Researcher: A glutamate on one of the target's strands pairs with an arginine from the nanobody's CDR3. The target is 8-oxo-dGTP diphosphatase from Verrucomicrobiales, and both chains are numbered sequentially.

Target: MINVVCAVIQDDDGRVMACQRSEHQSHAGKWEFPGGKVETGEDPRDALRREIREELGCEIEVGDRLPEVKHDYGDVAICLIPFVCRLGEGAEPVPHEHAAVRWLEEGDFPSLDWAEADIPIWRHWIGGQ

Starting nanobody: QVQLVESGGGLVQAGGSLRLSCAASGFTLSDYVTRWYRQAPGKEREWVAAIIRIRGRTYYADSVKGRFTISRDNAKNTVYLQMNSLKPEDTAVYYCNVKVKKNRWEEYDYWGQGTQVTVSA

Co-folded model of the target and the binder:
Amino acid sequence: MINVVCAVIQDDDGRVMACQRSEHQSHAGKWEFPGGKVETGEDPRDALRREIREELGCEIEVGDRLPEVKHDYGDVAICLIPFVCRLGEGAEPVPHEHAAVRWLEEGDFPSLDWAEADIPIWRHWIGGQ
Amino acid sequence: QVQLVESGGGLVQAGGSLRLSCAASGFTLSDYVTRWYRQAPGKEREWVAAIIRIRGRTYYADSVKGRFTISRDNAKNTVYLQMNSLKPEDTAVYYCNVKVKKNRWEEYDYWGQGTQVTVSA
């Protein structure tokens, strides 16, 4: 089981950032919450800050943990651990790894082609949590 | 074939400066996050600095902030680590690293062979 952290980044208007996988990534074109693998001995929140710096070039404030999602891809199983986040002061996110970034309103979530592991996360989010 | 080659290490007195180079072949460094790590004898490898892909934003470990500067020369496909105000605690083998991510959990690390930095008291 691989621990993966991801960021549900909310702006001041309540929109949430989603990132599209690039042609160089597995399941290219799918949408996901940005994040990455927790390294051995690394605190999950520090891992998330590190991954967002690398993927988006910005700082985040990491808040509450959301319910984790376990997903089995057959040859690997992951535990996807989401955190509510806000952009840090003066952050200007730029997709370094992803093909696109989009800020979503509540009605937008079902319209995107999400990675399977991320679907329970946004459903929980819009379901009033 | 991907290769990373570090150079510029050596022996220097405390308070001195060195500039490390990491030259890449087989891929374009500006397409990836490039990092410097270091490992002192008997200690774990520790992260030192990173320069990210677009716009070249830089990040540093607290222990080196204000003393070390990472930079990238895209024309030479080379990343540098300028190390100023060196301390004996900076003595280590310094490694250049590039991480290629396929997804949020599948990643490949490329490492150079390392270059020795020794700071005498």
């Amino acid at each position: 089981m691989i621990n993966v952290v991801c960021a549900v980044i909310q702006d001041d208007d309540g929109r949430v950032m989603a990132c599209q996988r690039s042609e160089h990534q597995s399941h290219a074109g799918k949408w996901e919450f940005p994040g990455g693998k927790v390294e051995t001995g690394e605190d999950p929140r520090d891992a998330l800050r590190r991954e967002i710096r690398e993927e988006l070039g910005c700082e985040i404030e990491v808040g509450d943990r959301l319910p984790e999602v376990k997903h089995d891809y057959g040859d690997v199983a992951i535990c996807l651990i989401p955190f509510v986040c806000r952009l840090g002061e003066g952050a200007e996110p730029v997709p370094h790894e992803h093909a696109a970034v989009r800020w979503l309103e509540e009605g937008d979530f079902p319209s995107l082609d999400w990675a399977e592991a991320d679907i329970p996360i946004w459903r929980h989010w819009i379901g009033g949590q | 074939q991907v290769q990373l080659v570090e150079s510029g290490g050596g022996l220097v007195q405390a308070g001195g400066s060195l500039r490390l180079s990491c030259a890449a072949s087989g891929f374009t460094l500006s397409d990836y996050v490039t990092r410097w790590y270091r490992q002192a004898p008997g200690k774990e490898r520790e992260w030192v600095a990173a320069i990210i892909r677009i716009r070249g934003r830089t990040y540093y470990a607290d222990s080196v902030k204000g003393r070390f500067t990472i930079s990238r020369d895209n024309a030479k496909n080379t990343v540098y680590l300028q190390m100023n105000s060196l301390k004996p605690e900076d003595t280590a083998v310094y490694y250049c690293n590039v991480k290629v991510k396929k997804n949020r959990w599948e990643e490949y690390d490329y490492w150079g062979q390392g270059t020795q930095v020794t700071v005498s008291a």

Modeller: The structures and outcomes here come from a structural model, so they are plausible predictions that nobody has verified. That pair is target Glu32 and binder Arg104. Each mutant is built on, and compared with, the working design, the best so far.

Researcher: What about R53Q/K99D? Binder Arg53, in CDR2, hydrogen-bonds to the backbone of target His96, while Lys99, in CDR3, forms salt bridges with target Glu51 and Glu54.

Modeller: It underperforms in silico, with no reliable pose. Aspartate probably repels those glutamates, though losing the arginine may matter too.

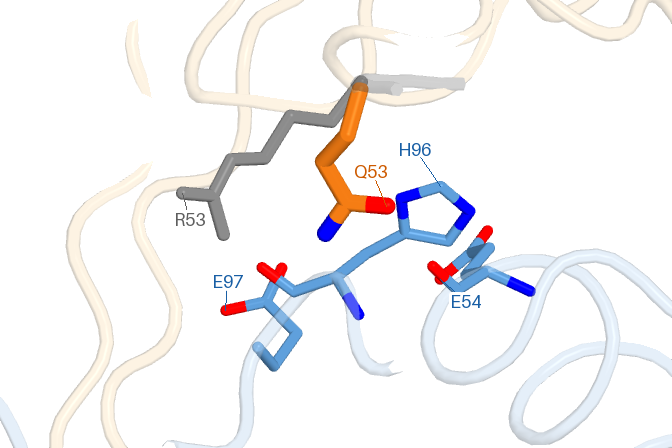
R53Q laid onto the earlier pose near target Glu54, His96 and Glu97, with the old side chain gray, the new orange and target residues blue. Each close-up shows one of several predicted models, with close polar atoms joined by dashes; some don't hold up in repeat predictions, and the text doesn't count them.

Researcher: And I52V? This CDR2 isoleucine rests against target Glu54 and His96.

Modeller: The mutant scores below the working design and cannot be placed confidently. This arrangement may need isoleucine's extra carbon for packing.

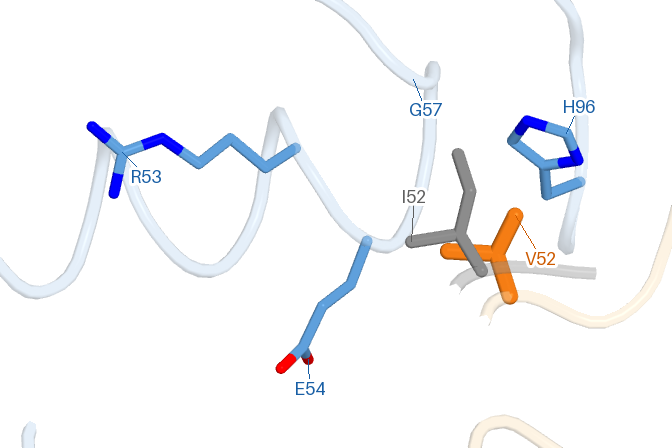
I52V near target Arg53, Glu54, Gly57 and His96.

Researcher: R57Q/Y59T? Both CDR2 residues hydrogen-bond to the backbone of target Gly57, and the tyrosine leans on target Arg53.

Modeller: This one is more likely to bind, by the model, and becomes the working design. The pose shifts: the glutamine grazes target Val94, the threonine grazes His96, and binder Asp31 reaches target His24. Smaller side chains may let the nanobody settle differently.

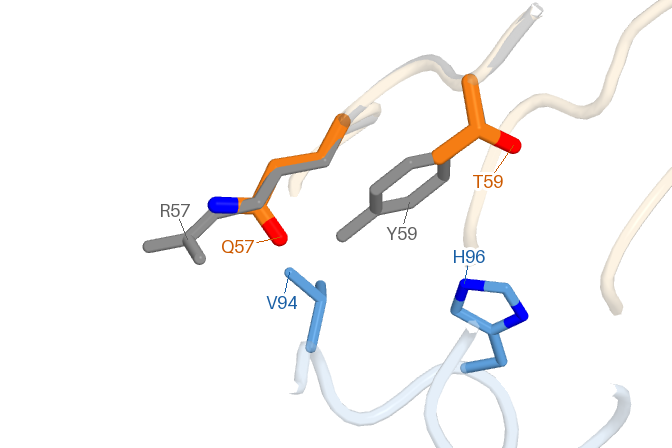
R57Q/Y59T near target Val94 and His96, with the old binder laid onto the new pose.

Researcher: R104P/E107R, in CDR3? Arg104 bridges to target Glu32 and Asp118 and bonds to the Phe33 and Lys37 backbones. Binder Glu107 sits near target Glu39, Glu51 and Glu54.

Modeller: It scores below the working design, and no dependable pose emerges. Proline lacks both the charge and the backbone NH, which probably outweighs any repulsion relieved at 107.

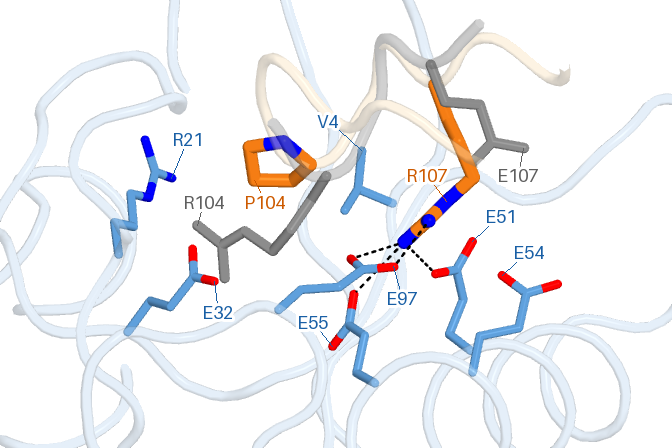
R104P/E107R near target Arg21, Glu32, Glu51 and Glu54.

Researcher: I52V/W105Y? The isoleucine now touches target Val94 and His96. CDR3's Trp105 covers target Ile2, Val4, Tyr73, Val76 and Ile78.

Modeller: The pair outperforms in silico and is carried forward. The tyrosine keeps that hydrophobic patch except Val4, and the valine keeps His96. Framework Tyr37 and Trp47 gain target Glu54 and Arg53, respectively. Valine's earlier setback evidently depends on context, perhaps the pose or the accompanying substitution.

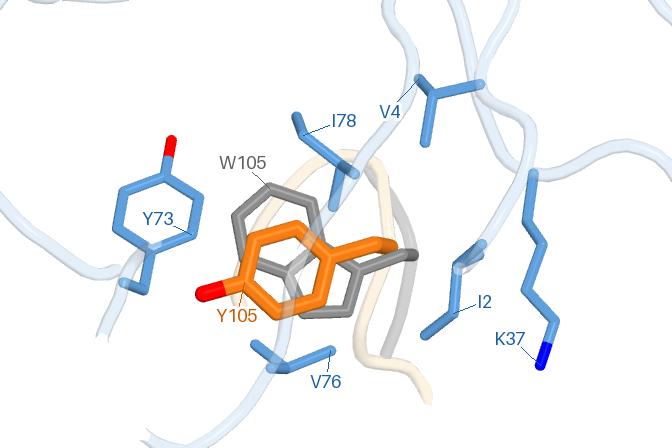
W105Y beside target Ile2, Val4, Tyr73, Val76 and Ile78.

Researcher: N103L/R104L? Binder Asn103 hydrogen-bonds to target Ser26, and Arg104 holds its network around target Glu32.

Modeller: That mutant is far less likely to bind, by the model. Leu103 only brushes target Ser26 and Asp75, while Leu104 moves to target His27 and Tyr73. Leucine cannot form the side-chain hydrogen bonds or salt bridges, a likely cause.

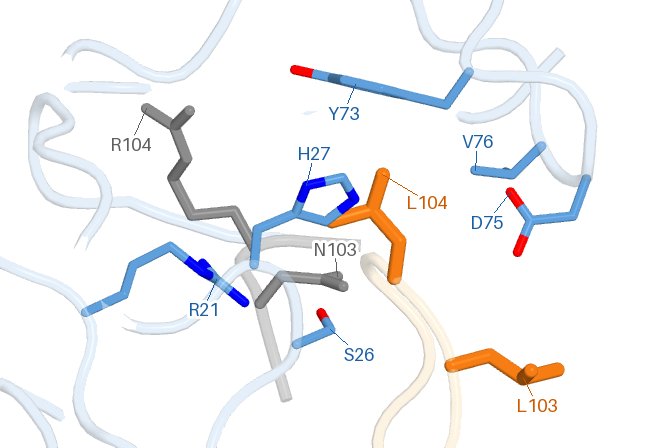
N103L/R104L near target Ser26, His27, Tyr73 and Asp75, with the old binder laid onto the new pose.

Researcher: K102N/E107N? Binder Lys102 holds target Ser26 through its backbone, and Glu107 lies near target Glu39 and Glu51.

Modeller: It underperforms in silico. Asn102 keeps the backbone bonds and Asn107 has no lasting contact. Binder Lys101 loses its bond to target Gly35, so the loop may be seated less well.

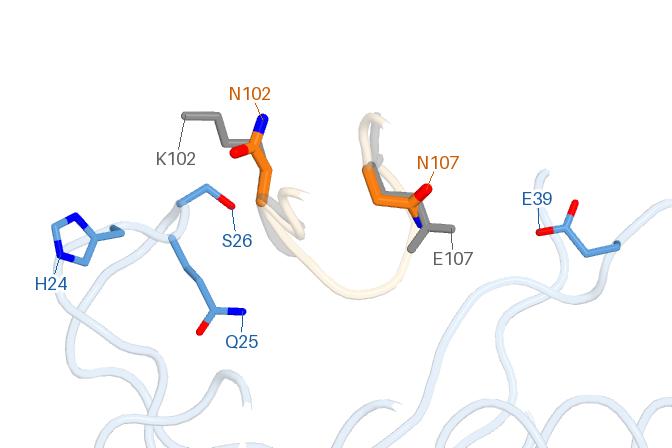
K102N/E107N near target His24, Gln25, Ser26 and Glu39.

Researcher: A50L/Y105F? CDR2's Ala50 just reaches target His96, and Tyr105 lies on the hydrophobic patch.

Modeller: This scores far below the working design. Phenylalanine keeps the patch and leucine presses on target His96, but framework Tyr37 and Trp47 lose target Glu54 and Arg53. Leucine's bulk may push the framework away.

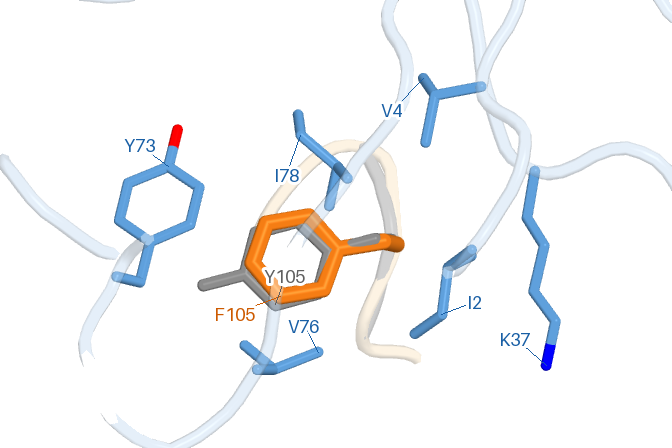
Y105F beside target Ile2, Tyr73, Val76 and Ile78.

Researcher: Y105W/E107Y? The tyrosine is on that patch, and the glutamate faces target Glu39 and Glu51.

Modeller: It underperforms in silico by a wide margin. Trp105 adds target Val4 and Lys37, and Tyr107 touches target Lys37 and bonds to Glu39. However, binder Asn103 loses target Ser26. Two larger rings may displace the loop.

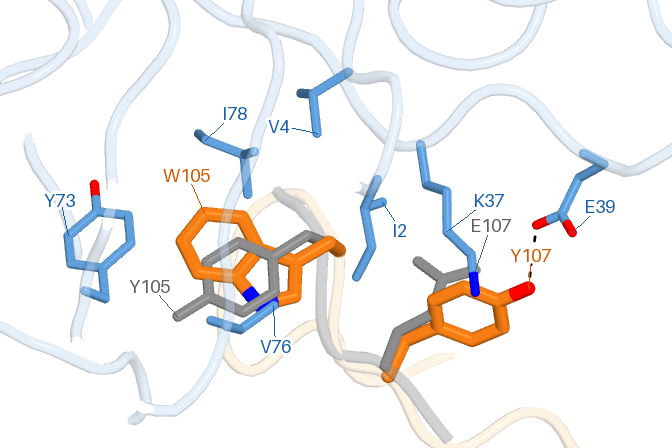
Y105W/E107Y near target Val4, Lys37, Glu39 and Tyr73.

Researcher: Y108T? This CDR3 tyrosine has no stable target contact.

Modeller: The mutant scores above the working design and replaces it. Threonine makes no stable contact either, so the contacts don't explain the gain.

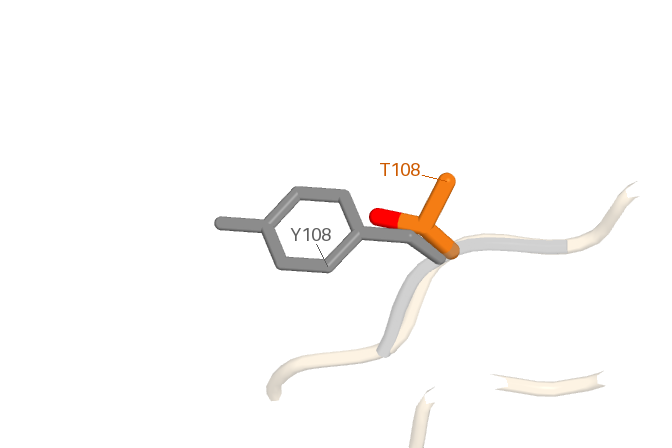
Y108T, with no target residue close enough to draw.

Researcher: D31E, in CDR1? The aspartate no longer holds target His24.

Modeller: It scores level with the working design and is not kept. Glutamate preserves the charge and also finds no steady partner.

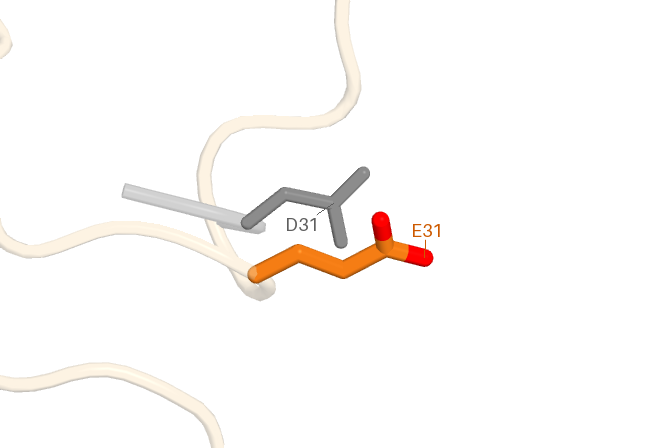
D31E, with no target residue within drawing range.

Researcher: Q57R? The binder's glutamine rests on target Val94.

Modeller: It is about as likely to bind, by the model, so glutamine stays. Arginine makes the same contact, which hints that Y59T mattered more in the earlier pair.

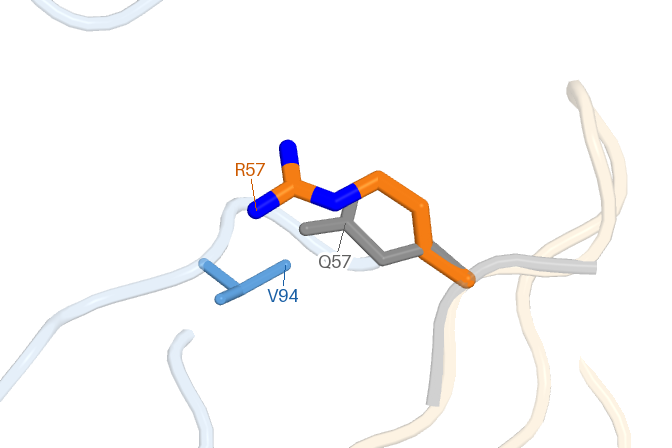
Q57R beside target Val94.

Researcher: R35S/Y105W? CDR1's Arg35 bonds to the backbone of target Glu54 and bridges to Glu97. Tyr105 remains on the patch.

Modeller: In silico it performs about the same and is set aside. Serine loses both contacts, while tryptophan adds target Val4. The effects may cancel, or both be small.

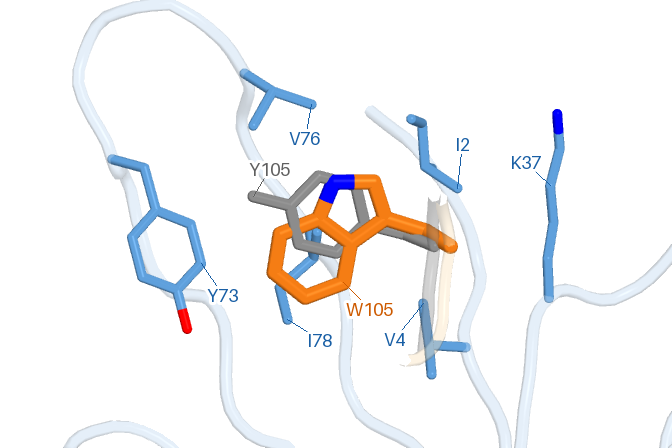
Y105W beside target Ile2, Val4, Tyr73, Val76 and Ile78.

Researcher: And R35Y/Y105F, starting from those same contacts?

Modeller: It outperforms in silico and becomes the working design. Tyr35 gives up the salt bridge but keeps the backbone bond and packs against target Glu54, plausibly a snugger fit. Phe105 retains the patch. Neither earns separate credit, but phenylalanine's presence here points to A50L as the earlier problem.

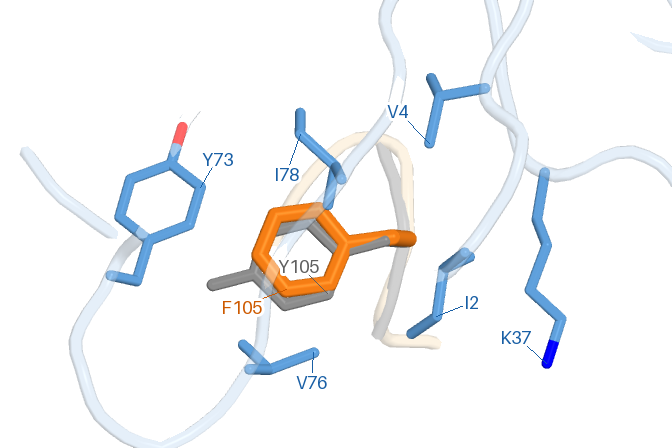
Y105F against target Ile2, Tyr73, Val76 and Ile78.

Researcher: K101R/F105D? CDR3's Lys101 bridges to target Glu51 and Glu55 and bonds to the Gly35 backbone. Phe105 covers the patch.

Modeller: It is much less likely to bind, by the model. Arg101 adds a bridge to target Glu54 but loses Gly35, and Asp105 touches only target Ile78. Putting a charge on a hydrophobic surface is the probable cost.

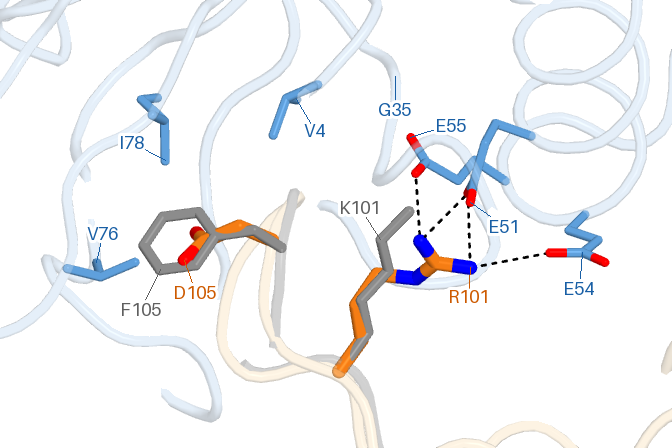
K101R/F105D near target Gly35, Glu51, Glu54, Glu55 and Ile78.

Researcher: Which design comes out best?

Modeller: The one carrying R35Y/I52V/R57Q/Y59T/W105F/Y108T. It scores far above the start, with a confidently predicted interface.

Final nanobody: QVQLVESGGGLVQAGGSLRLSCAASGFTLSDYVTYWYRQAPGKEREWVAAIVRIRGQTTYADSVKGRFTISRDNAKNTVYLQMNSLKPEDTAVYYCNVKVKKNRFEETDYWGQGTQVTVSA

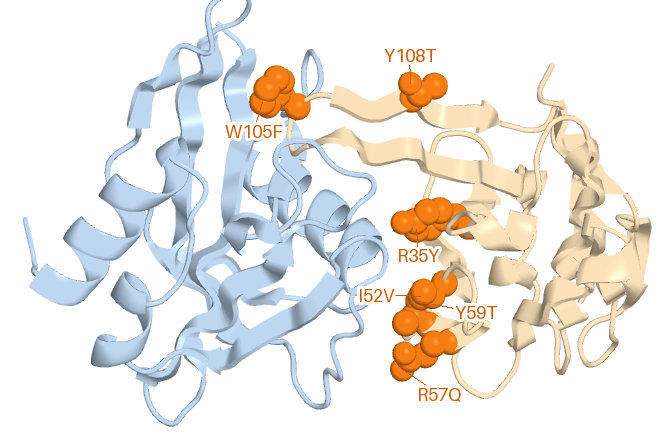
The final complex, with the target pale blue, the binder pale orange and the changed side chains as orange spheres.

Researcher: So what does this target want from a binder?

Modeller: The predictions favor a positively charged CDR3: Arg104 for target Glu32 and Asp118, and Lys99 and Lys101 for the helix bearing Glu51, Glu54 and Glu55. Binder Asn103 and the backbone at 102 supply hydrogen bonds to target Ser26. Position 105 suits an aromatic ring over target Ile2, Tyr73, Val76 and Ile78. Binder Tyr35 and Tyr37 meet target Glu54, compact residues at binder 50, 52 and 59 fit around target His96, and threonine is preferred to tyrosine at 108.

The predictions disfavor aspartate at 99 or 105, proline or leucine at 104, and bulk at 50, although each appears only alongside another substitution. The same caveat applies to binder Glu107, where no replacement helps despite its acidic neighbours.